User: My target is a group 1 truncated hemoglobin from Pseudorhodoplanes: MRRSLYDSIGGFGTISKIVLSFYGKVLESEDAAPYFADVDMQQLIDHQTKFICSLLGGPASFTDDQIRLAHRSINVTDDAFNHIAALFVEALNDAKLPAADIDAIAKAFEAKRPLIVPR

The starting design is a 69-residue minibinder: MPKVEPGMSKAERARTLREQLEEIQRRIDEAEAMGDEAFKALFDKSPSTPESYAKAGGTALWKAIQDAQ

Modelled complex:
Amino acid sequence: MRRSLYDSIGGFGTISKIVLSFYGKVLESEDAAPYFADVDMQQLIDHQTKFICSLLGGPASFTDDQIRLAHRSINVTDDAFNHIAALFVEALNDAKLPAADIDAIAKAFEAKRPLIVPR
Amino acid sequence: MPKVEPGMSKAERARTLREQLEEIQRRIDEAEAMGDEAFKALFDKSPSTPESYAKAGGTALWKAIQDAQ
């Protein structure tokens, strides 16, 4: 039986912990902290976990249009996308996932670049 | 849950936010130990929309990273 990547790495539990690790890395920068001052971190982790779950074949889903709409007004740059992708890979490595799984997850995230970075 | 207060320095805010992440981690670990229903209740309240994602801080991540460039 072939399982989704979501199922094979441990589903919501694993993914939520990866997302927490990721934001821990973001917040190592003191300059980042002011941007989160009014953010409900529990809700942020919830939304980001659902996004990654959906990305990997899990139950929550985002259409391509929803991804575009969520980022439409931000004007995300390729440099910012690259930086986030690198921190995400660091979080995946910290979770000690097999290299093949990390590779597949990173490629799934990279596939969303055309939806997040405006052309 | 420790709170970010007005007047905190950047360093104090960063530390407080990281403490919030640690508390969230503890809550996830407790929910997993109690079983699937407790764990799902922690996360599965409503579907995400572009508006709720932006309000929950999705925009903040990208702005923080881009302003550091």

How does it sit?

Model: Binder helix 1 lies across the target's L20, L27 and M41, while helix 4 reaches its F22, Y35 and I84. Helices 2 and 3 and a loop add contacts between them. Every structure and binding effect here is computed, not measured.

User: Each step mutates the baseline, the best design so far. What do A11Y, Y53S and D67N do?

Model: Binder A11 (helix 1) touches target E30, Y53 (helix 3) meets Q48 and A70, and D67 (helix 4) hydrogen-bonds to Y35. Predicted affinity falls. Positions 11 and 67 keep their partners, but S53 only bonds to target Q43, so lost packing may contribute.

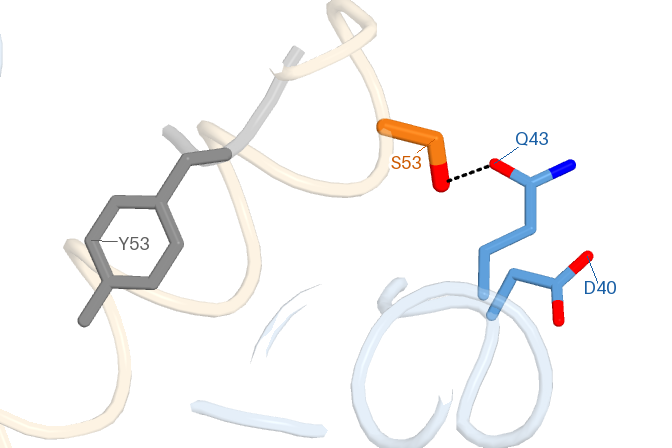
Y53S near target D40 and Q43, with the old side chain gray, the new orange and target residues blue. Dashes in these pictures mark polar contacts in a single prediction; only those that persist from model to model count as bonds in the text.

User: And A60K with Q66N?

Model: In helix 4, A60 rests on target Y35 and F36, while Q66 touches V76 and A80 and bonds to T77's backbone. Predicted affinity holds steady. K60 moves to target V39, and the shorter N66 trades packing for backbone bonds to I74, N75 and T77, perhaps an even exchange.

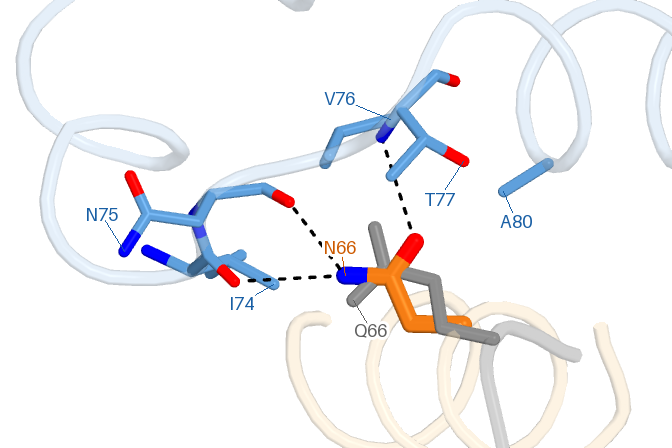
Q66N beside target I74, N75 and T77.

User: What about L17F, F39Y and Q66N?

Model: L17 (helix 1) contacts target L27, A33, F36 and M41, F39 (helix 2) covers F12 and G13, and Q66 bonds to T77. Together they leave predicted affinity about level. F17 loses target M41, Y39 bonds to S16 and F12's backbone, and N66 adds N75. Gains and losses may cancel.

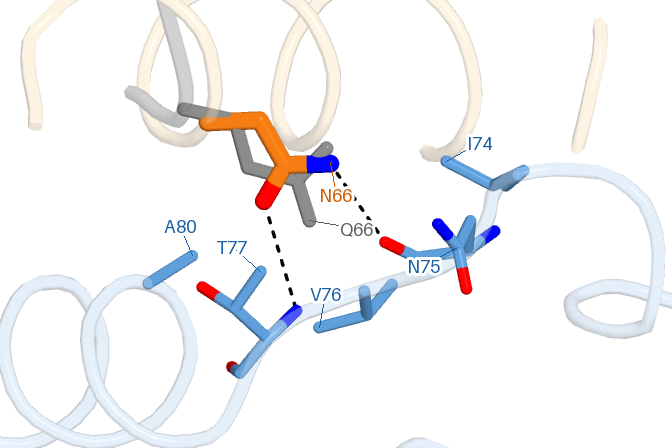
Q66N with target N75, T77 and A80.

User: How do L42N, Y53T and L61Y fare?

Model: L42 (helix 2) grazes target Q42, Y53 meets Q48 and A70, and L61 (helix 4) nestles among F22, Y23, V26 and I84. There is little predicted change. N42 has no lasting partner, T53 lies against target H47 and Q48, and Y61 keeps all four neighbours, suggesting room for a ring.

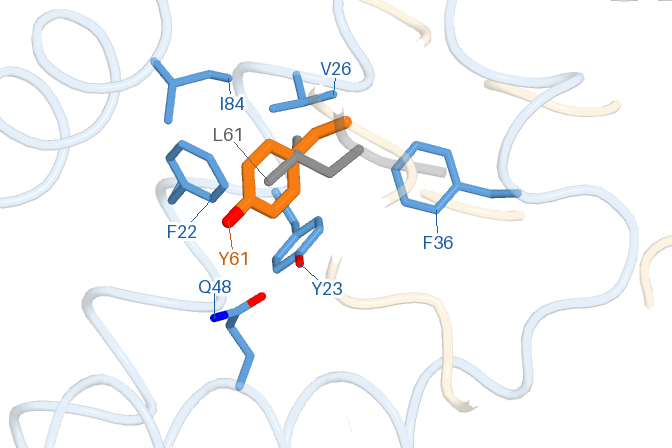
L61Y among target F22, Y23, V26 and I84.

User: A60I with K63Y?

Model: In helix 4, both A60 and K63 touch target Y35. The pair is predicted to destabilize the complex. The binder shifts, with I60 against target F22 and Y23, and Y63 against V26, S29, A32 and Y35. The combined bulk may unseat it.

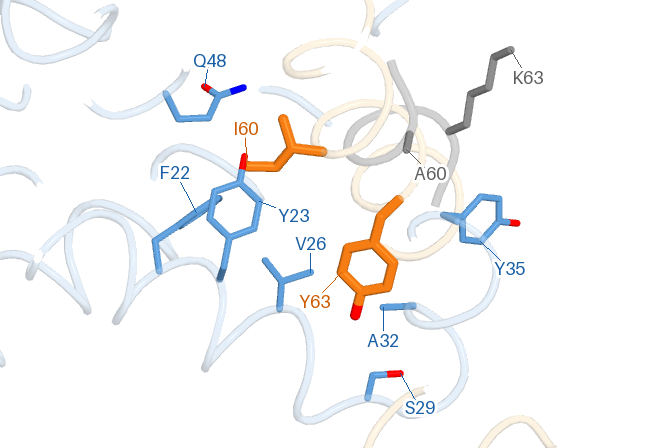
A60I and K63Y near target F22, Y23 and Y35.

User: L21Y with L61K?

Model: L21 (helix 1) contacts target L20, Y23, L27, M41 and I45, and L61 occupies the F22 pocket. Predicted affinity falls. Y21 reaches only target L20 and G24. K61 bonds to Y23 and Q48, but brings charge into oily surroundings. Either could be costly.

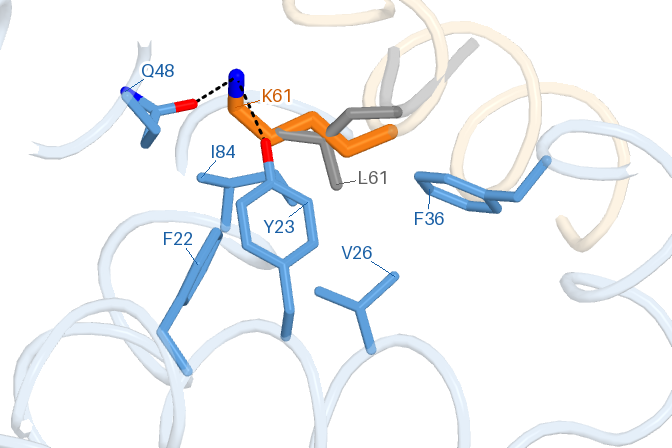
L61K near target F22, Y23 and Q48.

User: What happens with Q25R and D36P?

Model: Q25 (helix 1) leans on target L20, while D36 (helix 2) has no lasting partner. Predicted affinity rises, making this the new baseline. R25 lies along target L20 and K17, despite sharing K17's charge, and P36 stays unengaged. The contacts don't clearly explain the gain.

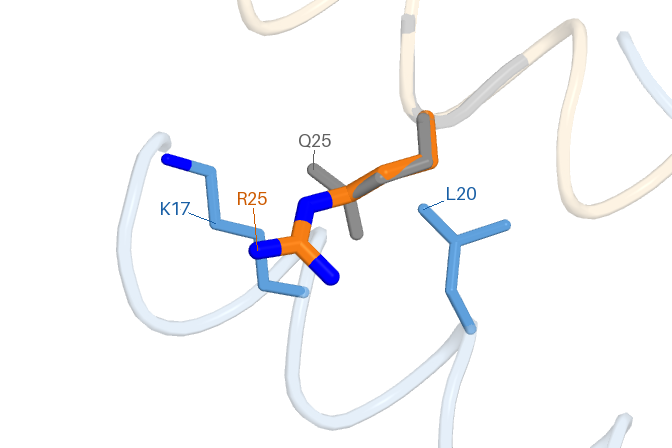
Q25R beside target K17 and L20.

User: S46D, W62F and Q66N?

Model: Loop residue S46 bonds to target D46 and K50. W62 (helix 4) bonds to H71 in a pocket including I74, F81 and I84, and Q66 bonds to T77. The trio is predicted to destabilize the complex. F62 loses target A80, F81 and the H71 bond, and the new aspartate loses the bond to target D46. N66 again bonds to backbone and was tolerated earlier, so the other two are likelier causes.

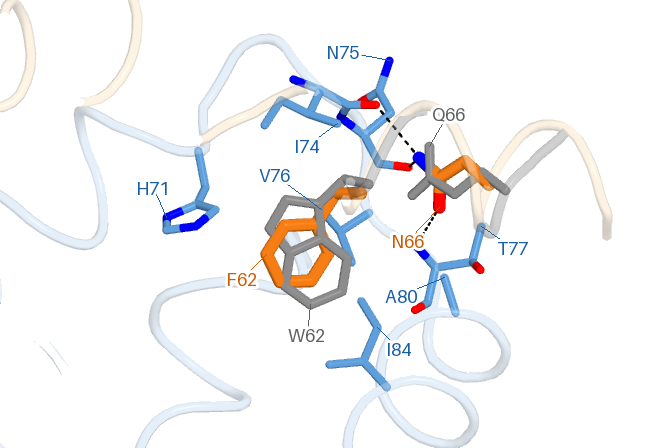
W62F and Q66N near target H71, I74 and T77.

User: R13I, P50V and A54I?

Model: R13 (helix 1) skims target A33, P34 and A37. In helix 3, P50 touches L69 and A70, and A54 has no steady partner. These are predicted to stabilize the complex and join the baseline. I13 settles onto that nonpolar patch, V50 adds target Q66, and I54 brushes A70. Better hydrophobic packing is a plausible reason.

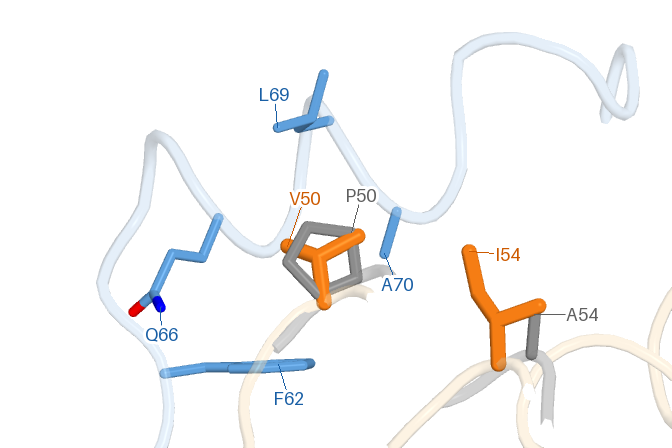
P50V and A54I near target Q66, L69 and A70.

User: L21E, E32L and I54Y?

Model: L21 sits in its hydrophobic cluster, E32 (helix 1) forms a salt bridge with target K17, and I54 brushes A70. Predicted affinity falls sharply. No reliable binding arrangement emerges, so the new contacts are unknown. Burying a charge and removing a salt bridge are both possible causes.

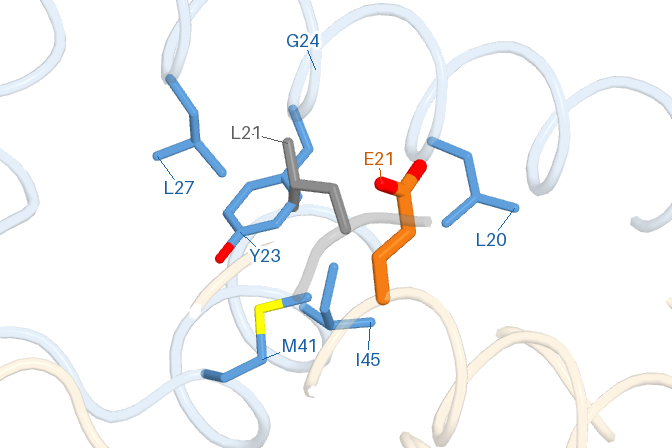
L21E with target L20, L27 and M41.

User: V50P with D67N?

Model: V50 touches target Q66, L69 and A70, and D67 bonds to Y35. Predicted affinity is essentially unchanged. P50 now meets target F51, F62, Q66 and I67, while N67 loses its bond, possibly offsetting that packing.

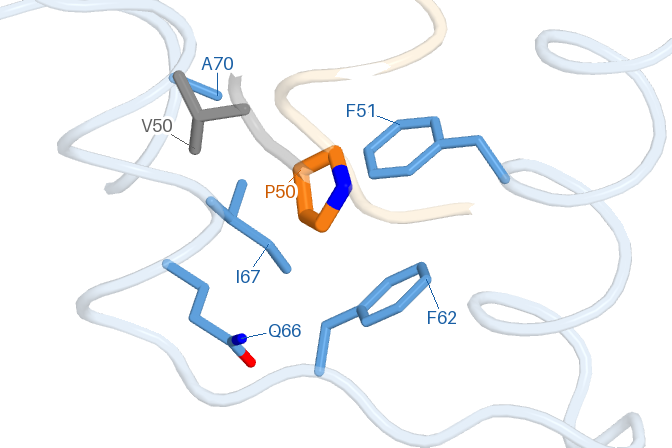
V50P near target F51, F62 and I67.

User: A11D with L21F?

Model: A11 touches target E30, and L21 spans L20 to I45. Down goes predicted affinity. D11 puts a negative charge beside target E30, F21 exchanges I45 for G24, and binder R18 loses L27. Repulsion and a poorer fit could both matter.

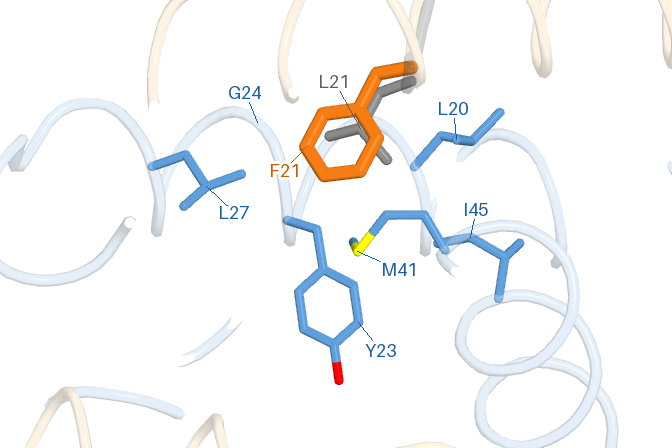
L21F among target L20, G24 and I45.

User: R18Y with V50N?

Model: R18 (helix 1) lies against target L27 and bonds to its backbone, and V50 touches Q66, L69 and A70. This step is predicted to destabilize the complex. Y18 reaches only target G24, and the polar N50 loses A70, so both probably loosen the fit.

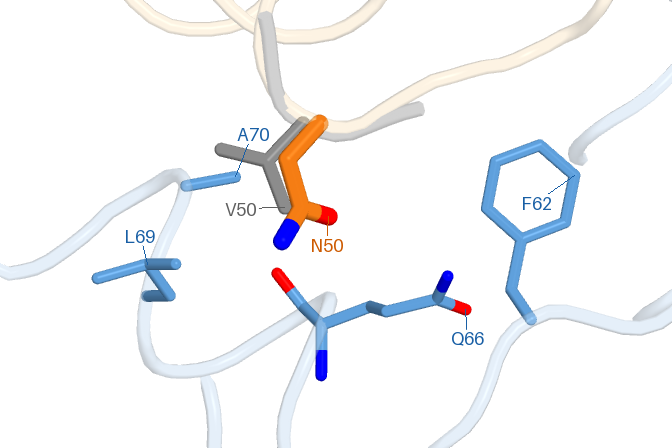
V50N beside target Q66, L69 and A70.

User: S48G with V50P?

Model: Loop residue S48 bonds to target H47 and S61 and touches F62, while V50 lies by L69 and A70. Predicted affinity rises, and the baseline takes both. G48 makes only faint contact, P50 meets target F51, F62, Q66 and I67, and binder D44 and S52 gain bonds to H47. V50P brought no gain alongside D67N, so glycine's flexibility may help the loop settle, though no step isolates it.

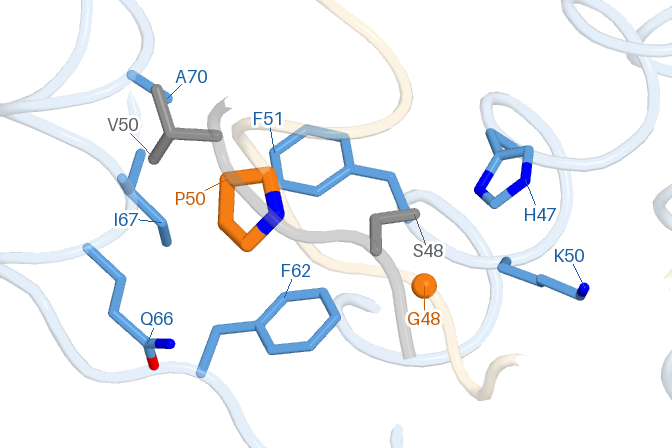
V50P and S48G near target H47, F51 and F62.

User: R25W with Y53A?

Model: R25 lies along target K17 and L20. Y53 now contacts H47, Q48, F51 and H71, bonding to the last. Predicted affinity falls steeply. W25 keeps both partners, but A53 has none, which points to the missing tyrosine.

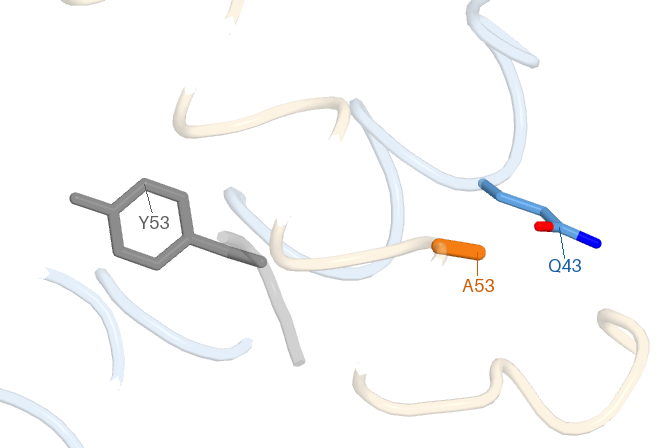
Y53A near target Q43.

User: L42F with P47S?

Model: L42 grazes target Q42, and loop residue P47 skims K50 and A60. The prediction is a fall in affinity. F42 barely reaches target Q42 and D46, and S47 has no steady partner. These small changes explain little, though losing proline could slacken the loop.

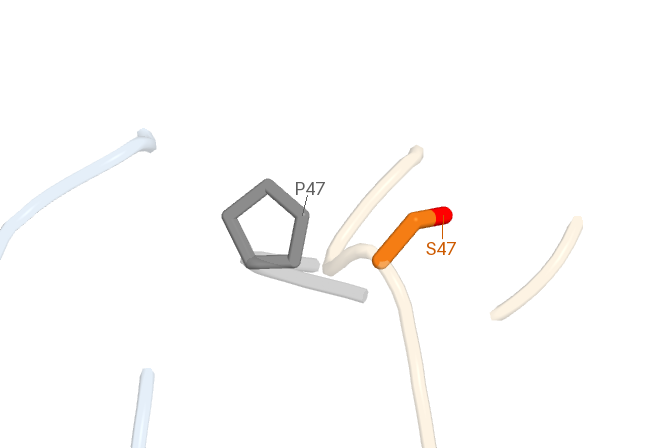
Close-up of P47S.

User: Which design comes out best?

Model: The baseline carrying R13I, Q25R, D36P, S48G and A54I, with position 50 back at proline. Its modelled interface is confident, and its predicted affinity is far above the start's.

Its sequence is: MPKVEPGMSKAEIARTLREQLEEIRRRIDEAEAMGPEAFKALFDKSPGTPESYIKAGGTALWKAIQDAQ

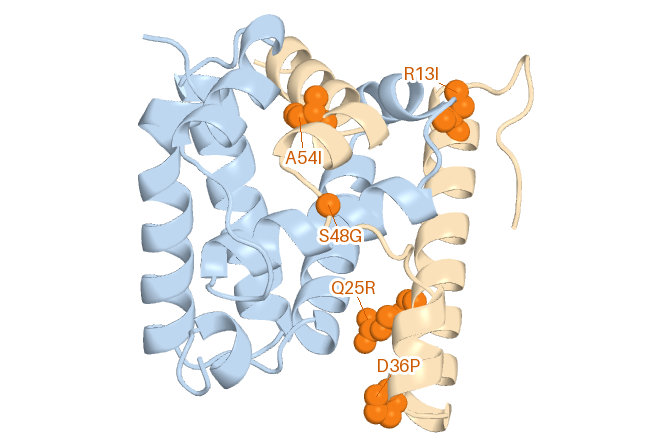
The final complex, target pale blue and binder pale orange, with changed side chains as orange spheres.

User: So what does this target want?

Model: Most mutations come in groups, so individual roles are inferred. The predictions favor a hydrophobic face on binder helix 1, with I13 by target A33, L17 or phenylalanine by F36, and leucine at 21 by L27 and M41. Flanking it, R18 bonds to target backbone and the acidic D29 and E32 pair with K17.

They also favor P47 and G48 in the binder's loop, with P50, Y53 and I54 covering the target's F51, H71 and A70. Helix 4 suits leucine or tyrosine at 61 in the target's F22 pocket and tryptophan at 62 by F81, while 66 accepts either amide.

They argue against charge at binder positions 21 or 61, rings at 21, an acid facing target E30, bulk at 60 and 63 together, and alanine or serine at 53.